Client: What is the target, and where does the binder sit?

Consultant: It is a bacterial MarR family winged helix-turn-helix transcriptional regulator. The site is mostly helical, with neighboring strands and loops, and an 82-residue minibinder lays two helices against it. All structures and outcomes here are computed, with no experimental test behind them.

Client: These are the sequences.

Target: MLRERILQNHGTWAMESVGRIAVEAWEALFRASATIERDLRAGDAWGELAGPEYGVLYELTKAPDGVRITDLGEDVLLTQAGISRLAGRLVEKGLVERVPDPEDGRATRLVLTTAGADAQRRIGRIHAREILTAMSERLSPDELQQMTRLCAKLIGAGDDEQGDAGHPPSPTG

Starting binder, our first baseline: SEAKKRRKFYIYLELFRQARSEVRWYRRHYKKAIASGASPKKVEILRGWLKNAIAEAEELRRQVLEAAKEAGLLEEFEREVG

Here is the predicted structure of the unmutated complex.
């Protein structure tokens, strides 16, 4: 009788607790992510570049031959008008050049200058240091590994290979 | 403070590993451009990118060494960085 009541209570309590724990876990994840993102945006990594400007530079490092402006929208989640304005600012800063597309003379490619590649690498390194500091000050190595495993399960990416080797972390937010 | 010094060492070690991986990536693209007969301007740009990536990796290596000295982790530095 006592053993059966305990098992029955564990089953019912576990299902009810799963619902409450799931909501609490989601809220904790959202708040932690928002807090870390806010702190990183306030850091020194960005200097005079906005996050979307860094994102364009980051995508251009993947393609030394350049990327069509029309193709960047898929990678950086911006409208074509937004990308054109960002490109204009990056060209004015000497970080990017516009060149004619060799396959379609009416199309324009964006290509990193050496200064643009240097800026992306510098900002990416500062950003990586801020991430590493923020995470390692708050969580132990075991906790970080556990969080990575749990987040991979939520994303559905637990069996996938990691992203591009040797590239700095993409900016988030 | 001792925990802080150890954390600093491992942070810079990871930054160095990332920079070293980037050097390998830029070297591959530089070599591919030469092998494919890319224009002299493109080769010069990629050489500049590679040169600057190497300089950053060398600076990070020095910072890892300094952090290792501060943390008493010189044996770990030799094992991980060489």
């Amino acid at each position: 009788m006592l053993r059966e009541r305990i098992l029955q209570n564990h089953g019912t309590w576990a299902m009810e607790s799963v619902g409450r724990i799931a909501v609490e876990a989601w809220e904790a994840l959202f708040r932690a992510s928002a807090t870390i993102e806010r702190d990183l945006r306030a850091g020194d990594a960005w200097g005079e570049l906005a996050g979307p400007e860094y994102g364009v530079l980051y995508e251009l490092t993947k393609a030394p031959d350049g990327v069509r402006i029309t193709d960047l929208g898929e990678d950086v989640l911006l409208t074509q008008a937004g990308i054109s304005r960002l490109a204009g600012r990056l060209v004015e800063k000497g970080l990017v050049e516009r060149v004619p597309d060799p396959e379609d003379g009416r199309a324009t490619r964006l290509v990193l200058t050496t200064a643009g590649a240097d800026a992306q690498r510098r900002i990416g390194r500062i950003h990586a240091r801020e991430i590493l500091t923020a995470m390692s000050e708050r969580l132990s190595p075991d906790e970080l590994q556990q969080m990575t495993r749990l987040c991979a399960k939520l994303i559905g990416a637990g069996d996938d290979e990691q992203g591009d080797a040797g590239h700095p972390p993409s900016p988030t937010g | 403070s001792e925990a802080k010094k150890r954390r600093k060492f491992y942070i810079y070690l990871e930054l160095f590993r990332q920079a070293r991986s980037e050097v390998r990536w830029y070297r591959r693209h530089y070599k591919k451009a030469i092998a494919s007969g890319a224009s002299p301007k493109k080769v010069e740009i990629l050489r500049g990118w590679l040169k600057n990536a190497i300089a950053e990796a060398e600076e990070l290596r020095r910072q890892v060494l300094e952090a290792a000295k501060e943390a008493g982790l010189l044996e770990e530095f030799e094992r991980e960085v060489g």

What happens with E22H and K42Q together?

Consultant: The design is a far poorer predicted binder. In the baseline, binder Glu22 on helix 1 forms a salt bridge with target Arg125, and Lys42 on helix 2 forms one with target Asp65. The swaps remove both charges and leave no reliable pose, but their effects cannot be separated.

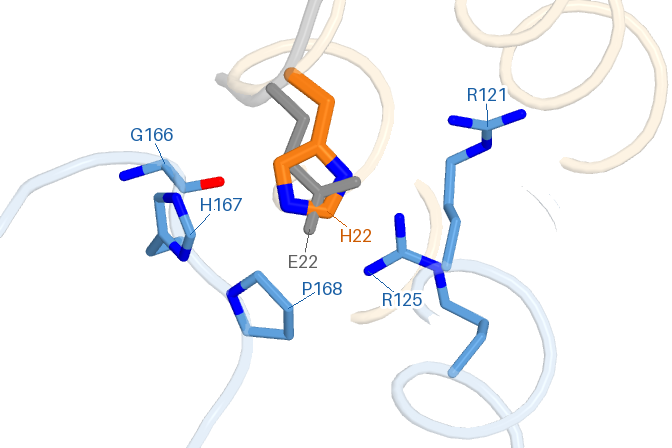
E22H, overlaid on the baseline pose near Arg121, Arg125 and His167, with the old side chain gray, the new one orange and target residues blue. These views use one predicted model apiece and draw its polar contacts as dashes; the discussion ignores those that don't recur across predictions.

Client: And E22R?

Consultant: That is predicted to impair binding severely. The model cannot place the binder with confidence. A positive side chain replaces the acid that paired with target Arg125, so repulsion is a likely cause.

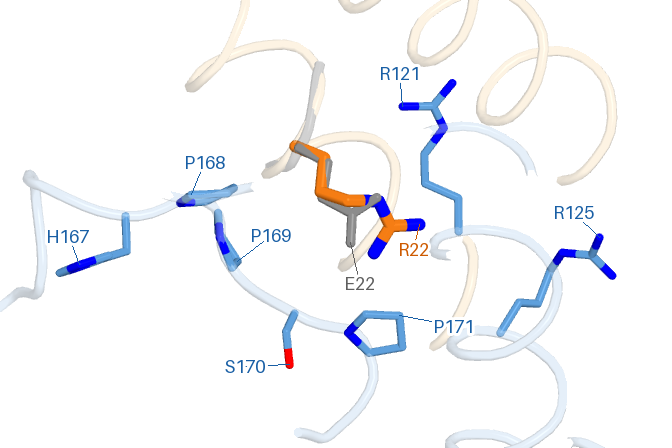
E22R with target Arg121, Arg125, His167 and Pro168.

Client: What about L15M?

Consultant: It makes a much poorer predicted binder, with no dependable pose. Leu15 on binder helix 1 nestles against target Arg125, Ala128, Arg129 and Leu132. Methionine is also hydrophobic, so this patch may need leucine's compact, branched shape.

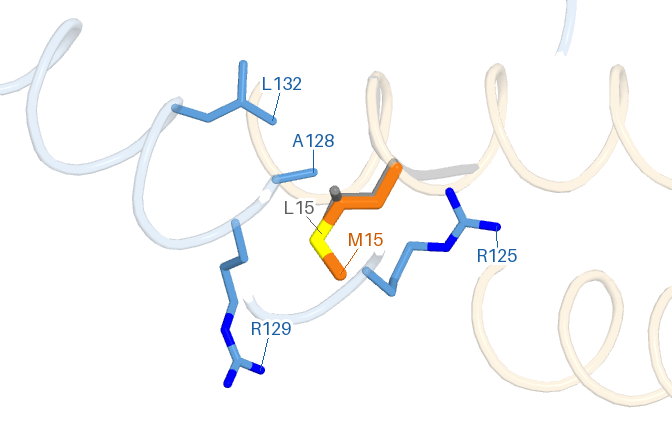
L15M, overlaid on the baseline pose beside target Arg125, Ala128, Arg129 and Leu132.

Client: How does H29Y fare?

Consultant: It is predicted to improve binding greatly and becomes the baseline. His29 on binder helix 1 only grazes target Pro64. Tyrosine rests against that proline and hydrogen bonds to the backbone of target Thr61, probably thanks to its longer reach. Elsewhere, binder Lys41 gains a salt bridge with target Glu97, and binder Trp49 meets Thr61.

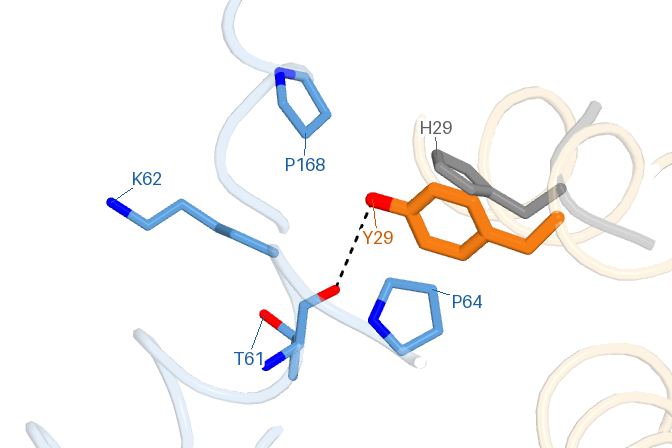
H29Y with target Thr61, Lys62, Pro64 and Pro168.

Client: What do I34V and K42L do together?

Consultant: They give a better predicted binder, and both carry forward. Binder position 34 makes no lasting target contact with either residue. Leu42 lies against target Asp65 in place of lysine's salt bridge. Binder Ile45 now meets target Thr113 and Trp49 hydrogen bonds to the target's Leu112 backbone, while binder Leu60 eases off Arg125. Helix 2 may seat better, though neither swap can claim the credit alone.

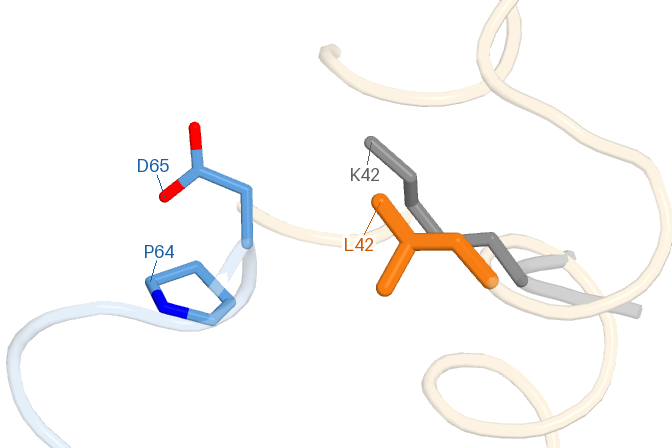
K42L with target Pro64 and Asp65.

Client: And Y29H on this baseline?

Consultant: The reversal is predicted to impair binding, so Tyr29 stays. Histidine still touches target Pro64 but loses the Thr61 backbone hydrogen bond and the contact with Pro168. New packing by binder Glu22 and Leu60 evidently does not compensate, which supports tyrosine's reach being useful.

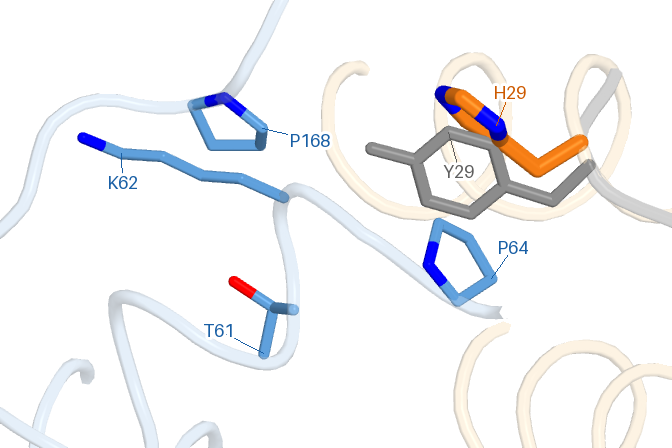
Y29H with target Thr61, Lys62, Pro64 and Pro168.

Client: What comes of N52G?

Consultant: A poorer predicted binder. Asn52 on binder helix 2 lies against target Asp118 and hydrogen bonds to it, whereas glycine only brushes Asp118 and Arg121. Binder Trp49 also loses touch with target Thr114. Those losses, or glycine's flexibility in a helix, may matter on this baseline.

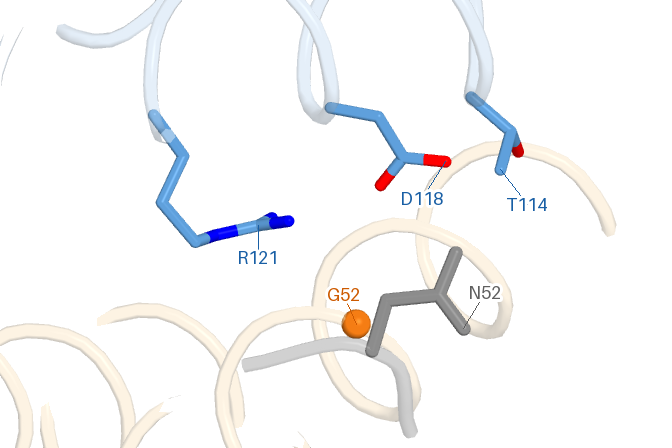
N52G with target Thr114, Asp118 and Arg121.

Client: How about L60F?

Consultant: Predicted binding is sharply impaired, and no trustworthy pose emerges. Leu60 on binder helix 2 hardly reaches target Arg125, so lost contact explains little. The larger ring might crowd the interface or disturb the binder's own packing.

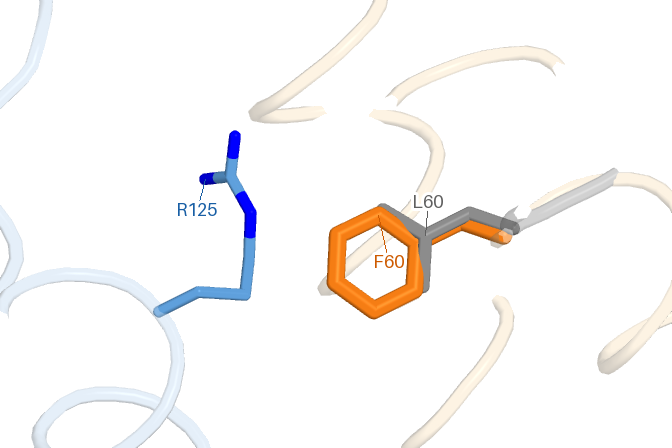
L60F, overlaid on the baseline pose beside target Arg125.

Client: What does W25R do?

Consultant: This design is a better predicted binder and takes over as the baseline. Trp25 on binder helix 1 leans on the target loop at Gly166, His167 and Pro168. Arginine instead hydrogen bonds to the target's Thr61 backbone. Binder Glu22 gains a salt bridge with target Arg121, while binder Gln18 loses its hydrogen bond to Arg125. Shedding the bulky ring may let the helix settle differently.

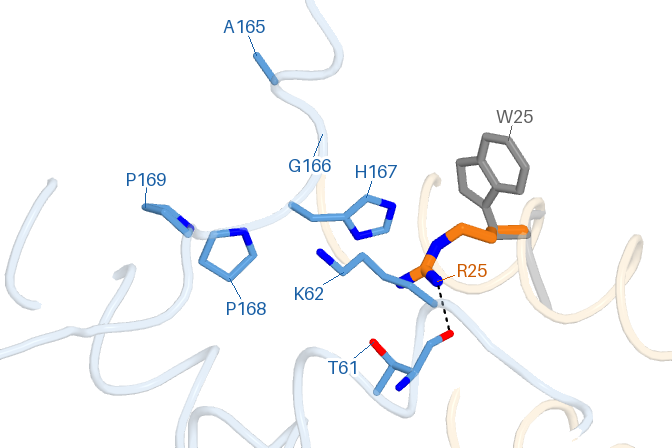
W25R with target Thr61, Lys62, Gly166, His167 and Pro168.

Client: And N52G with Arg25 in place?

Consultant: Predicted binding is essentially unchanged, and the baseline keeps Asn52. The hydrogen bond to target Asp118 disappears again, as does binder Glu56's salt bridge with target Arg121. Asparagine's value seems to depend on the surrounding design, for reasons the contacts do not reveal.

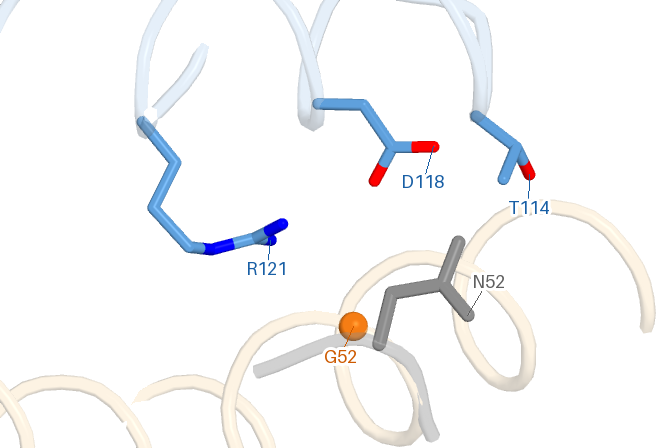
N52G with target Thr114, Asp118 and Arg121.

Client: What about E14K with Y26L?

Consultant: The pair yields a far poorer predicted binder that lacks a convincing pose. On binder helix 1, Glu14 lies against target Leu132, and Tyr26 skims target Thr61, Gln120 and Arg121. A positive charge may sit badly near this arginine-rich face, or the ring may support the fold. Either swap could be responsible.

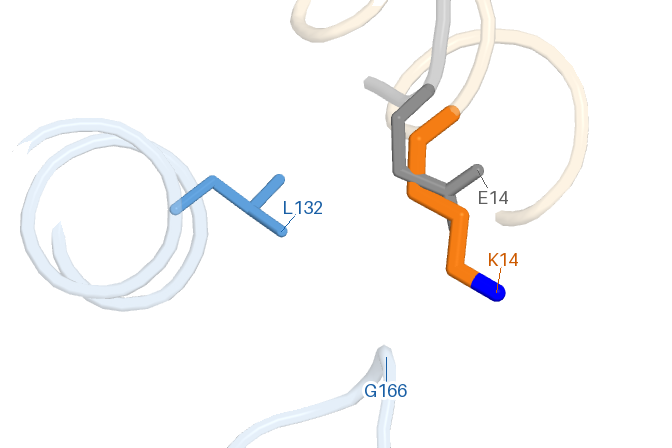
E14K with target Leu132 and Gly166.

Client: And P40E with I45T?

Consultant: Predicted binding stays about level, so neither is kept. Position 40 on binder helix 2 has no sustained target contact before or after. Thr45 retains Ile45's backbone hydrogen bond to target Thr114 but not its packing on Thr113, and binder Trp49's bond to the Leu112 backbone goes too.

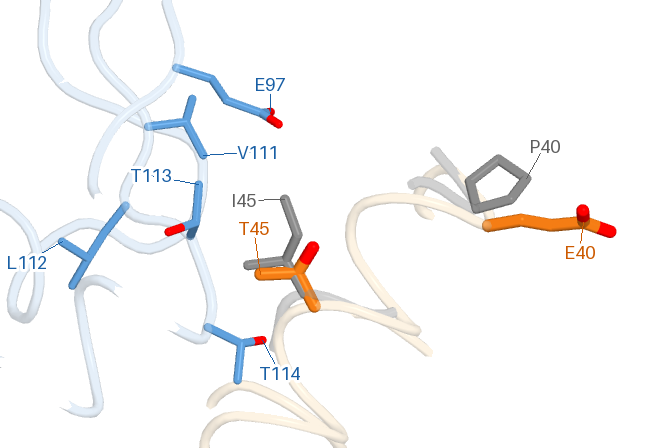
I45T and P40E with target Glu97, Val111, Leu112, Thr113 and Thr114.

Client: How does K31E compare?

Consultant: It is neither a better nor a poorer predicted binder, and the baseline stands. Neither lysine nor glutamate at this helix 1 position steadily engages the target, which probably explains why reversing the charge is tolerated.

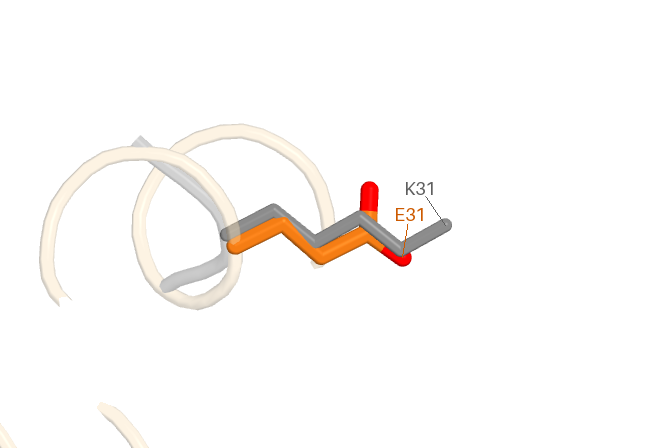
K31E, with no target residue close enough to draw.

Client: What about I45T by itself?

Consultant: Again, predicted binding hardly moves, and Ile45 stays. The backbone bond to target Thr114 survives, as suits an interaction that needs no particular side chain. The Thr113 packing and Trp49's bond to Leu112 are lost, while binder Leu60 regains target Arg125. Neither lost contact looks essential.

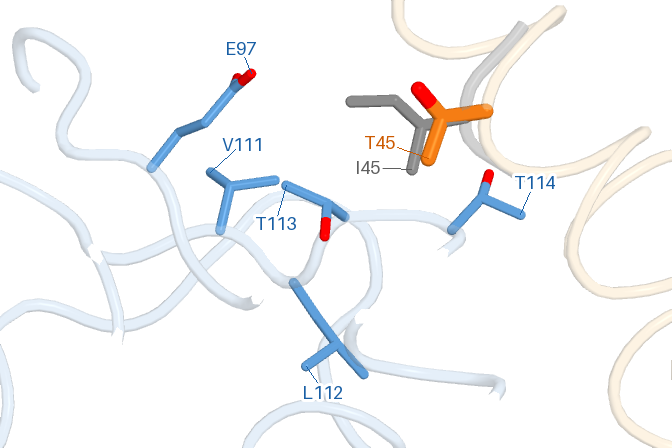
I45T with target Glu97, Val111, Leu112, Thr113 and Thr114.

Client: And R20K?

Consultant: No real change in binding is predicted, so Arg20 remains. The swap preserves the charge at a binder helix 1 position where neither residue holds a target contact.

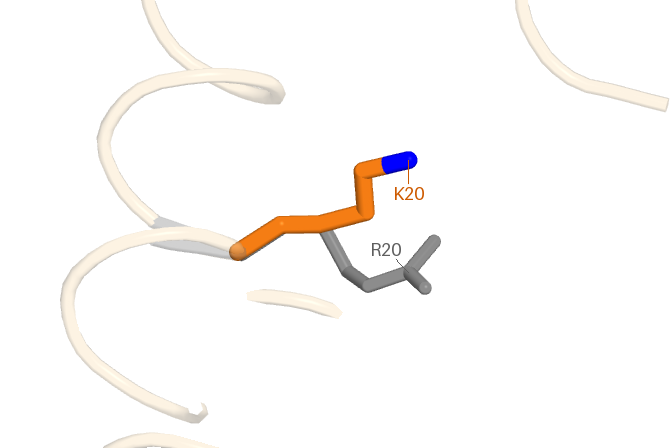
R20K, with no target residue near enough to show.

Client: What happens with R25Q?

Consultant: It is a comparable predicted binder, leaving the baseline in place. Glutamine makes no stable target contact, so the hydrogen bond to Thr61 is gone, along with binder Glu22's salt bridge to target Arg121. This suggests that W25R helps more by removing tryptophan than by adding those bonds.

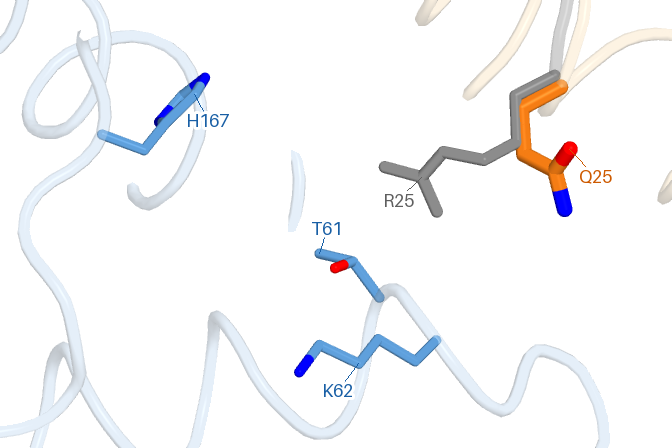
R25Q with target Thr61, Lys62 and His167.

Client: Which design is best overall?

Consultant: The one carrying W25R, H29Y, I34V and K42L. It is a far better predicted binder than the start, with a confidently modeled interface.

Final sequence: SEAKKRRKFYIYLELFRQARSEVRRYRRYYKKAVASGASPKLVEILRGWLKNAIAEAEELRRQVLEAAKEAGLLEEFEREVG

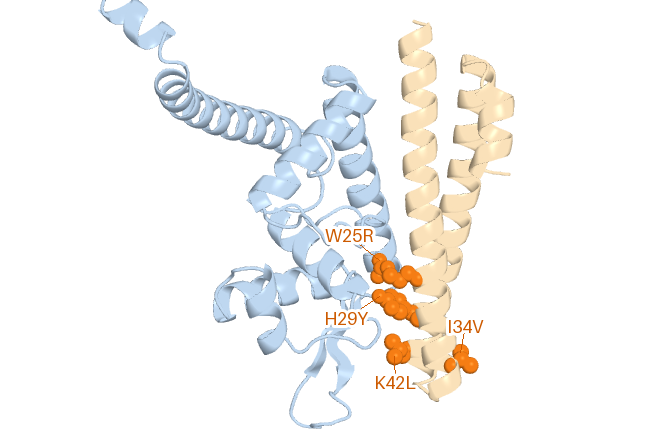
The final complex, with the target pale blue, the binder pale orange and side chains that differ from the start as orange spheres.

Client: So what does this target want from a binder?

Consultant: The predictions favor leucine at binder position 15 against the target's Ala128 and Leu132 patch, and acids facing target Arg121 and Arg125, supplied by Glu22 and Glu56. They favor tyrosine at 29, reaching the target's Thr61 backbone and Pro64, and arginine or glutamine over tryptophan at 25. Leu42 is favored only as tested, alongside Val34, and Asn52 helps in one setting but not another.

Binder Arg7, Ile11, Lys41, Leu46 and the widely connected Trp49 also carry the modeled interface, though they are never swapped and their requirements remain open. Positions 20, 31, 40 and 45 tolerate the swaps tried. The predictions argue against arginine at 22, methionine at 15, phenylalanine at 60 and histidine at 29, and against the pairs E22H with K42Q and E14K with Y26L.